# Shaping an antibody around a lysine on a glyoxalase-family protein

A lysine sits at the end of a strand on our target, a glyoxalase/bleomycin resistance protein/dioxygenase superfamily protein from Bacteroidota. Its side chain offers both a hydrocarbon stem to pack against and a positive tip to pair with. The binder is an antibody Fv whose heavy chain (HC) and light chain (LC) both reach it.

Target: MTINHLNLPVSNVAEATTFFESHFDFKCLETKGDNMIAVLRNPADFTLVLMSSKMNRNENTTYPDAFHIGFILDSTEKVNETFSKLKAGGIQLEREPQKIRDSFGFYFYFGELFIEVAHYLD

Starting design: VH: QVQLVQSGAEVKKPGASVKVSCKASGYISTLAFIHWVRQAPGQGLEWMGETNLDYDLETYNEKFKGKATMTRDTSTSTAYMELSSLRSEDTAVYYCTIKDGLSQFQRYWGQGTLVTVSS VL: DIVMTQTPLSLSVTPGQPASISCRSSQSLLDIYGNTFLEWYLQKPGQSPKLLIYKVSNRSSGVPDRFSGSGSGTDFTLKISRVEAEDVGVYYCFQEHDDRYTFGQGTKLEIK

Co-folded model of the target and the binder:
Amino acid sequence: MTINHLNLPVSNVAEATTFFESHFDFKCLETKGDNMIAVLRNPADFTLVLMSSKMNRNENTTYPDAFHIGFILDSTEKVNETFSKLKAGGIQLEREPQKIRDSFGFYFYFGELFIEVAHYLD
Amino acid sequence: QVQLVQSGAEVKKPGASVKVSCKASGYISTLAFIHWVRQAPGQGLEWMGETNLDYDLETYNEKFKGKATMTRDTSTSTAYMELSSLRSEDTAVYYCTIKDGLSQFQRYWGQGTLVTVSS
Amino acid sequence: DIVMTQTPLSLSVTPGQPASISCRSSQSLLDIYGNTFLEWYLQKPGQSPKLLIYKVSNRSSGVPDRFSGSGSGTDFTLKISRVEAEDVGVYYCFQEHDDRYTFGQGTKLEIK
């Protein structure tokens, strides 16, 4: 059993679609409702559904504490390459990739979304 | 499998209204949209609009704004399409169909509902 | 609105012969993400429409491989390599672009 998809509320669906396509190897398969919903898929066949937070049934527009998503890469070199590409793309990055316990990586915010990029060390 | 079962045929007089139901059975994702399509006798298919069963998200063909009202009852997995101020040219078979954004090829059609408007 | 124009509107074919149906849109159906949502449906007499082709060229489940779709931009084609008696009906192209949805006028296929 594997997690097949994530339904992720975001403040701007078009901007988030571009972000995930540019940096995390997703491809947008479909959009609905004048960019209120976008369906993205990566080469691993994982589906990421981006939904405008305007569609939230509750008035809560923030993520719960500690919420984040993580991308685990095959090497420290790929972690550094991802960092450089995000920086060149204008993403605010406060800390360089570094070793933390059994991983090498970094965290950053895309809007309110907290994202981890790491490689697990043996 | 998903099945769409529509309400039975209706005969109406000009100026009346009619409400057609489309009940879905089986699993439907929150990304699924119910589309309404009409076909006048001897004519082609004409798209009327779409609505999501779970979210307040809908799109109407401009031709049918003010004429058609699409609603839903999520608790019964039923979509509704209401036509107001009926005219003889509204005589048609009305289909519901579902497109699921998670499945790129899953299409299910209702059996159609004949609405006859005659004086 | 996007207008979808089918040609021919009627087609009479000897069984075993090929058939080709054209669908032209009034504007490009290629979206900014590189997707084209162009479908082909067959409505057999007395039945609801049935999906044949989705996203230009993908056959729906259970559709014979004698059916194929092709095209890009504004010009799309459905081909039947060898028409059979069961293929009788009306064929529709259908598009989705920027939340706009349009059927073509339909092409009636008959057997000679």

That lysine is target Lys32. Nearby lie the acidic Glu30 and a hydrophobic patch that includes Ile37, Val39 and Val49. Binder residues are labelled HC or LC and numbered sequentially along each chain. Each mutant is compared with the parent sequence, the best design up to that point. All structures and binding outcomes here are predictions, untested by experiment.

## 1. LC D99I

LC Asp99, in CDR-L3, rests against target Lys32 and Gly33 and hydrogen bonds to the backbone of Gly33 and Asp34. Swap in isoleucine and the antibody ends up a weaker predicted binder.

Isoleucine touches target Asp34, but its side chain cannot hydrogen bond to the loop, which probably explains the decline. LC Tyr101 also loses its hydrogen bond to target Lys32.

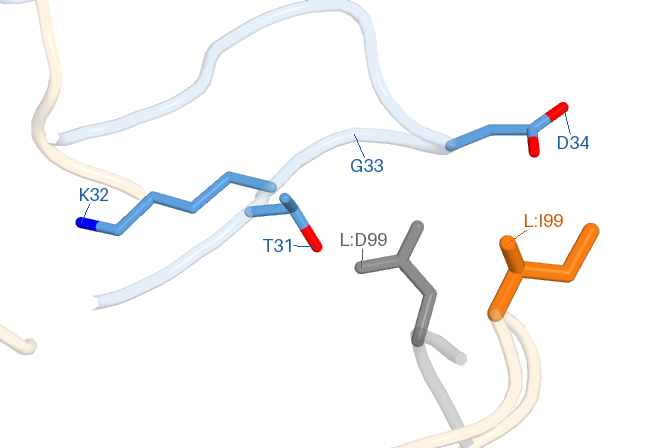
LC D99I beside target Lys32, Gly33 and Asp34, with the old side chain gray, the new one orange and target residues blue. Dashes in these pictures mark polar contacts in a single prediction; the text counts only contacts that most of the models share.

## 2. LC Y33P

LC Tyr33, in CDR-L1, lies across target Thr17, Cys28 and Thr31. Proline leaves the modelled hold on the target looser than the parent's.

Of those contacts, only Cys28 remains. The small ring apparently cannot span helix and strand as tyrosine does, and a new contact between HC Leu102 and target His5 does not compensate.

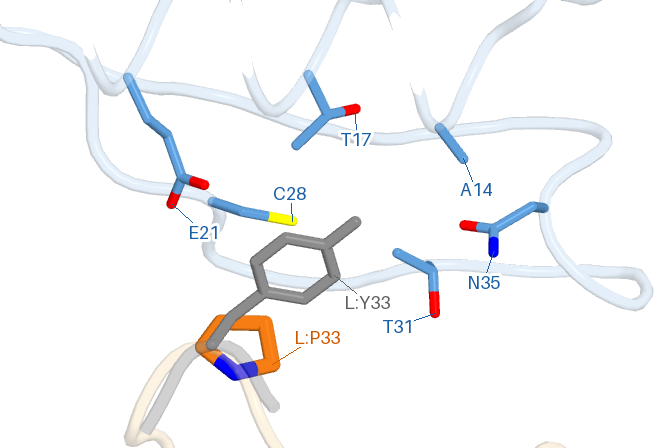
LC Y33P near target Thr17, Cys28 and Thr31.

## 3. HC F33L/G101Q

HC Phe33, in CDR-H1, presses against target Lys32, while HC Gly101, in CDR-H3, grazes Glu30 and Val39. Predicted affinity after both substitutions: sharply reduced.

The mutant has no reliable bound structure to inspect. Losing the aromatic ring or crowding the glycine's position could each be responsible.

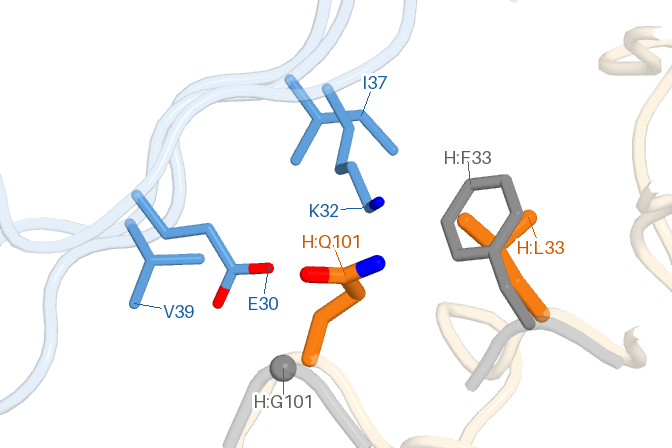
HC F33L/G101Q with target Glu30, Lys32, Ile37 and Val39.

## 4. HC F33R/LC Y33S

This mutant replaces two rings: HC Phe33 against target Lys32, and LC Tyr33 over Thr17, Cys28 and Thr31. Its computed affinity comes out far behind the parent's.

No dependable binding arrangement emerges. Arginine might repel the target lysine, and serine offers little packing surface, but their effects cannot be separated.

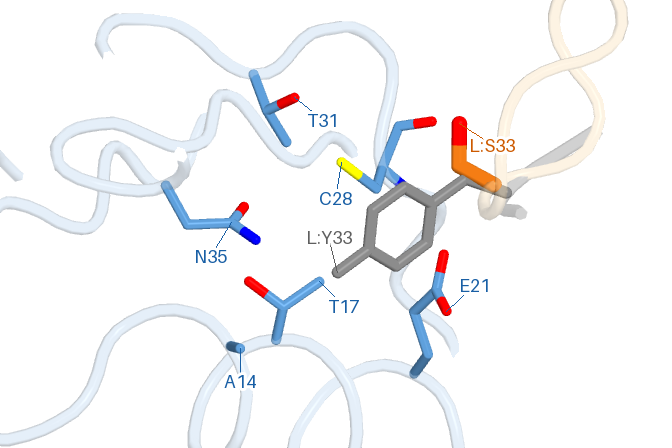
LC Y33S, laid onto the parent's pose, near target Thr17, Cys28 and Thr31.

## 5. HC L31P/F33Y

In CDR-H1, HC Leu31 contacts target Ile37 and Val49, and HC Phe33 meets Lys32. For predicted binding, changing them to proline and tyrosine is strongly detrimental.

The antibody cannot be placed with confidence, so contacts offer no explanation. Proline may distort the loop, or the added hydroxyl may not fit.

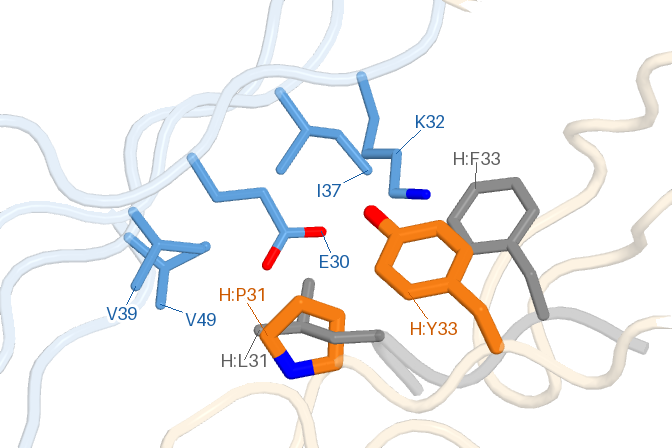
HC L31P/F33Y with target Lys32, Ile37 and Val49.

## 6. LC K55R

LC Lys55, in CDR-L2, only brushes target Leu29. Judged against the parent sequence, arginine confers improved predicted binding.

It keeps the positive charge and hydrogen bonds to the backbone of target Leu29. Its longer reach and additional donors probably suit this strand. LC K55R is carried forward.

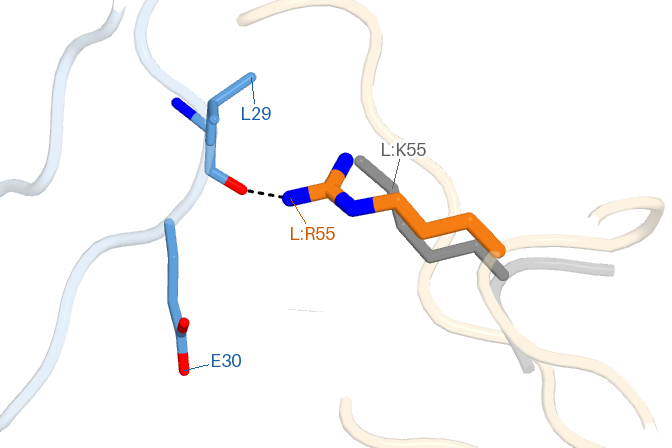
LC K55R beside target Leu29 and Glu30.

## 7. HC N52L/LC T36I

Neither HC Asn52, in CDR-H2, nor LC Thr36, in CDR-L1, touches the target consistently. Swap in leucine and isoleucine and the antibody ends up a stronger predicted binder.

HC Leu52 lightly touches target Ile37 and Met55, while LC Ile36 makes no lasting contact. Elsewhere, HC Leu57 picks up target Gly33, and HC Leu31 loses Ile37. A better hydrophobic match or a shift in the loops may help, but these small changes do not clearly explain the gain. Both substitutions join the parent sequence.

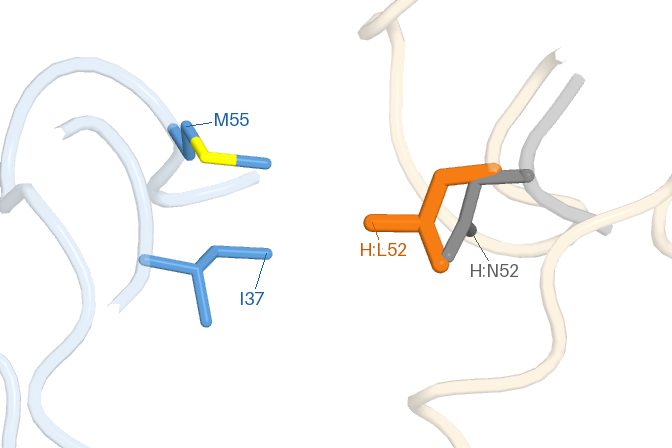
HC N52L near target Ile37 and Met55.

## 8. HC L102M

HC Leu102, in CDR-H3, sits against target His5. Methionine leaves the predicted hold about as it was.

It keeps His5 and reaches target Thr47, while HC Asp54 gains a backbone hydrogen bond with target Arg57. The extra contacts bring no evident benefit, suggesting that either hydrophobic side chain serves. Leucine stays.

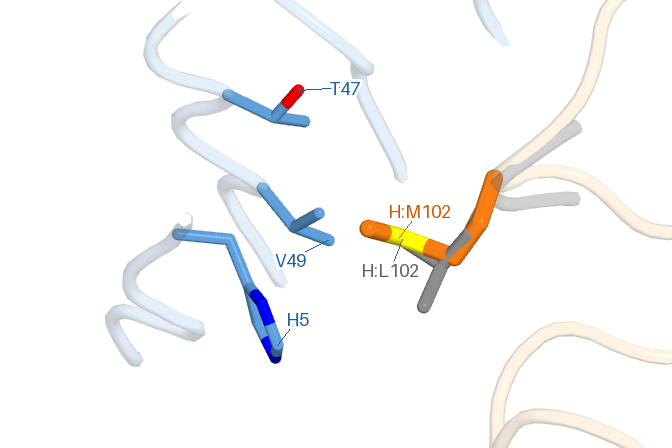
HC L102M with target His5, Thr47 and Val49.

## 9. HC Y55A/LC Y101M

HC Tyr55, in CDR-H2, covers target Met51, Met55 and Arg57, and LC Tyr101, in CDR-L3, hydrogen bonds to Lys32. Expected affinity after replacing both: reduced.

The alanine scarcely reaches target Met55, and the new methionine only skims Lys32. A salt bridge that LC Asp99 makes with that lysine in the parent also disappears. Lost packing and lost polar contacts may both contribute.

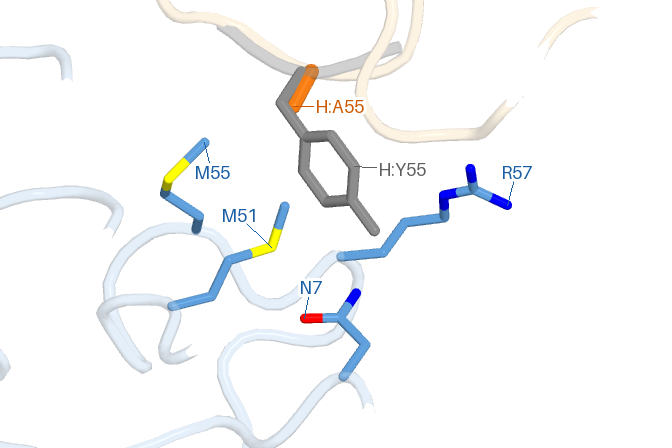
HC Y55A beside target Met51, Met55 and Arg57.

## 10. HC F33L/LC D99Y

HC Phe33 and LC Asp99 both touch target Lys32, the aspartate also pairing with its charge and bonding to the adjoining loop. This mutant's predicted affinity comes out far behind the parent's.

There is no trustworthy model of the complex. Removing two of the lysine's partners at once is a plausible cause.

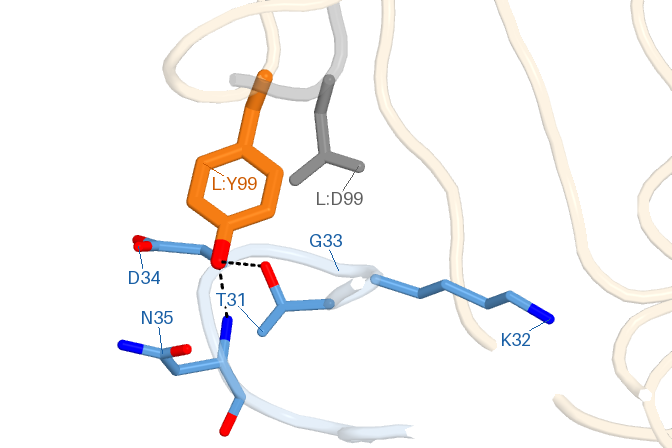
LC D99Y near target Lys32, Gly33 and Asp34.

## 11. HC D54S/LC E96Q

HC Asp54, in CDR-H2, grazes target Arg57. LC Glu96, in CDR-L3, forms a salt bridge with target Lys32 but sits near the like-charged Glu30. For computed binding, the two substitutions together are roughly neutral.

The serine still grazes Arg57, and the glutamine hydrogen bonds to Glu30, but the salt bridges from LC positions 96 and 99 to Lys32 are gone. Relief from repulsion may cancel lost attraction. Neither substitution is kept.

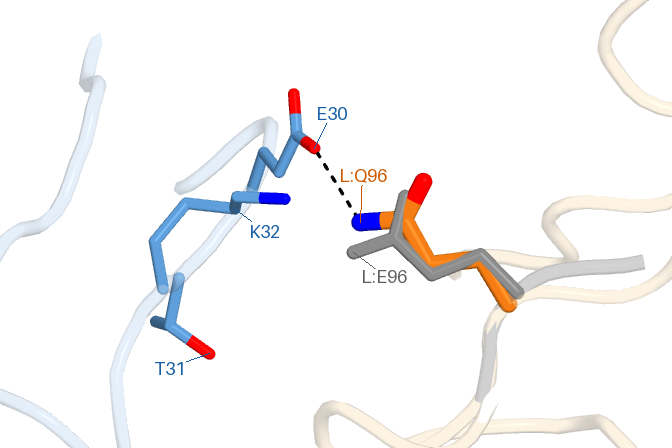
LC E96Q with target Glu30 and Lys32.

## 12. HC K99R/G101I

In CDR-H3, HC Lys99 forms a salt bridge with target Glu30, and HC Gly101 just reaches Val39. Judged against the parent sequence, this pair confers improved modelled binding.

Arginine preserves the salt bridge, while isoleucine settles against target Glu30 and Val39. Filling that space plausibly helps, although neither substitution is tested alone. Both are carried forward.

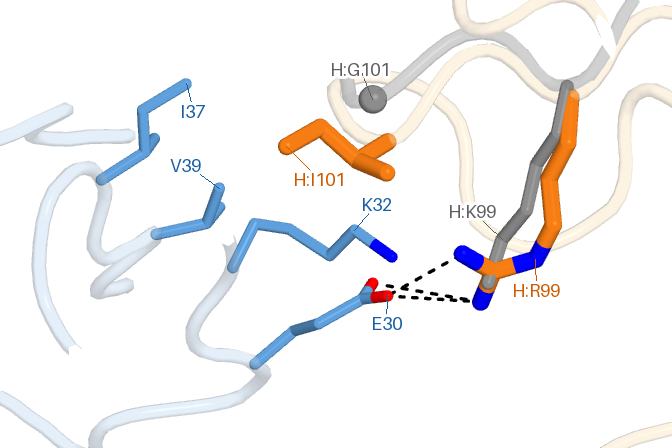
HC K99R/G101I beside target Glu30 and Val39.

## 13. HC D54Y/LC N35K

HC Asp54 now makes a backbone hydrogen bond with target Arg57. LC Asn35, in CDR-L1, leans on target Leu29 and hydrogen bonds to the backbone of Cys28 and Leu29. Replacing both leaves the predicted hold far looser.

The new residues make only glancing contact. LC Arg55 also loses its bond to target Leu29, and LC Tyr33 loses Thr17 and Glu21. The asparagine may position its neighbors, though the HC substitution could share the blame.

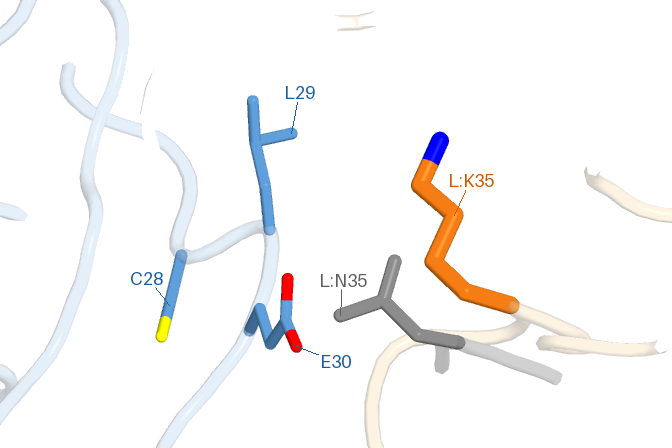
LC N35K near target Cys28, Leu29 and Glu30.

## 14. HC Y55L/R99K

HC Tyr55 lies against target Met51, Met55 and Arg57, while HC Arg99 pairs with Glu30. Predicted affinity after the change to leucine and lysine: reduced.

Both positions keep their partners, and LC Arg55 gains packing against target Leu29, so the contacts do not explain the drop. The parent sequence stands.

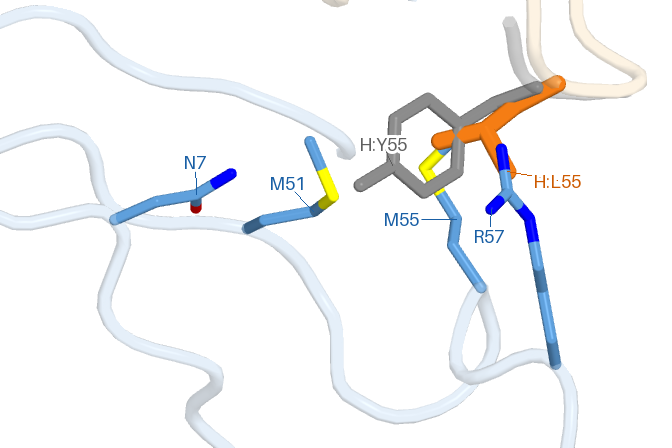
HC Y55L with target Met51, Met55 and Arg57.

## The final design and what the target wants

The best design is mutant 12, carrying HC N52L/K99R/G101I and LC T36I/K55R. It is predicted to bind far better than the starting antibody, with moderate confidence in the modelled interface.

Final design: VH: QVQLVQSGAEVKKPGASVKVSCKASGYISTLAFIHWVRQAPGQGLEWMGETLLDYDLETYNEKFKGKATMTRDTSTSTAYMELSSLRSEDTAVYYCTIRDILSQFQRYWGQGTLVTVSS VL: DIVMTQTPLSLSVTPGQPASISCRSSQSLLDIYGNIFLEWYLQKPGQSPKLLIYRVSNRSSGVPDRFSGSGSGTDFTLKISRVEAEDVGVYYCFQEHDDRYTFGQGTKLEIK

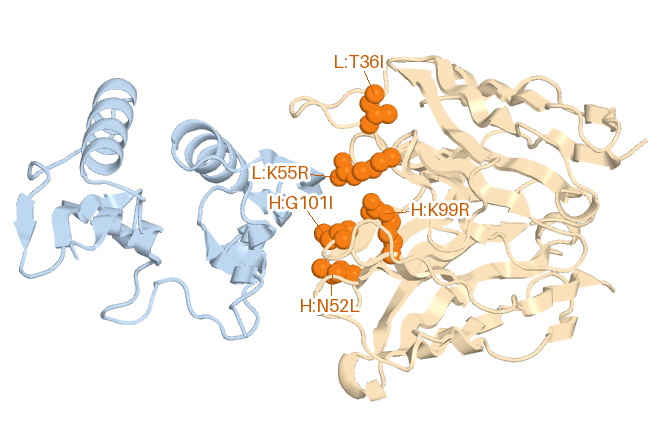
The final complex, with the target pale blue, the binder pale orange and side chains that differ from the start as orange spheres.

The predictions favor surrounding target Lys32 with an aromatic ring from HC Phe33, negative charges from HC Glu50 and LC Asp99, and a hydroxyl from LC Tyr101. They also favor side chains that hydrogen bond to the target backbone: LC Asn35 and LC Arg55 along the strand, and LC Asp99 at the loop.

At target Glu30 and Val39, the preferred combination is a positive HC Arg99 with a hydrophobic HC Ile101. LC Tyr33 and HC Tyr55 supply broad packing surfaces, supported by leucines at HC positions 31, 57 and 102.

The models argue against shrinking those tyrosines or replacing LC Asn35 and LC Asp99 with bulkier side chains. HC Phe33 is also best left alone: every mutant that changes it fares far worse in prediction, though each carries a second substitution.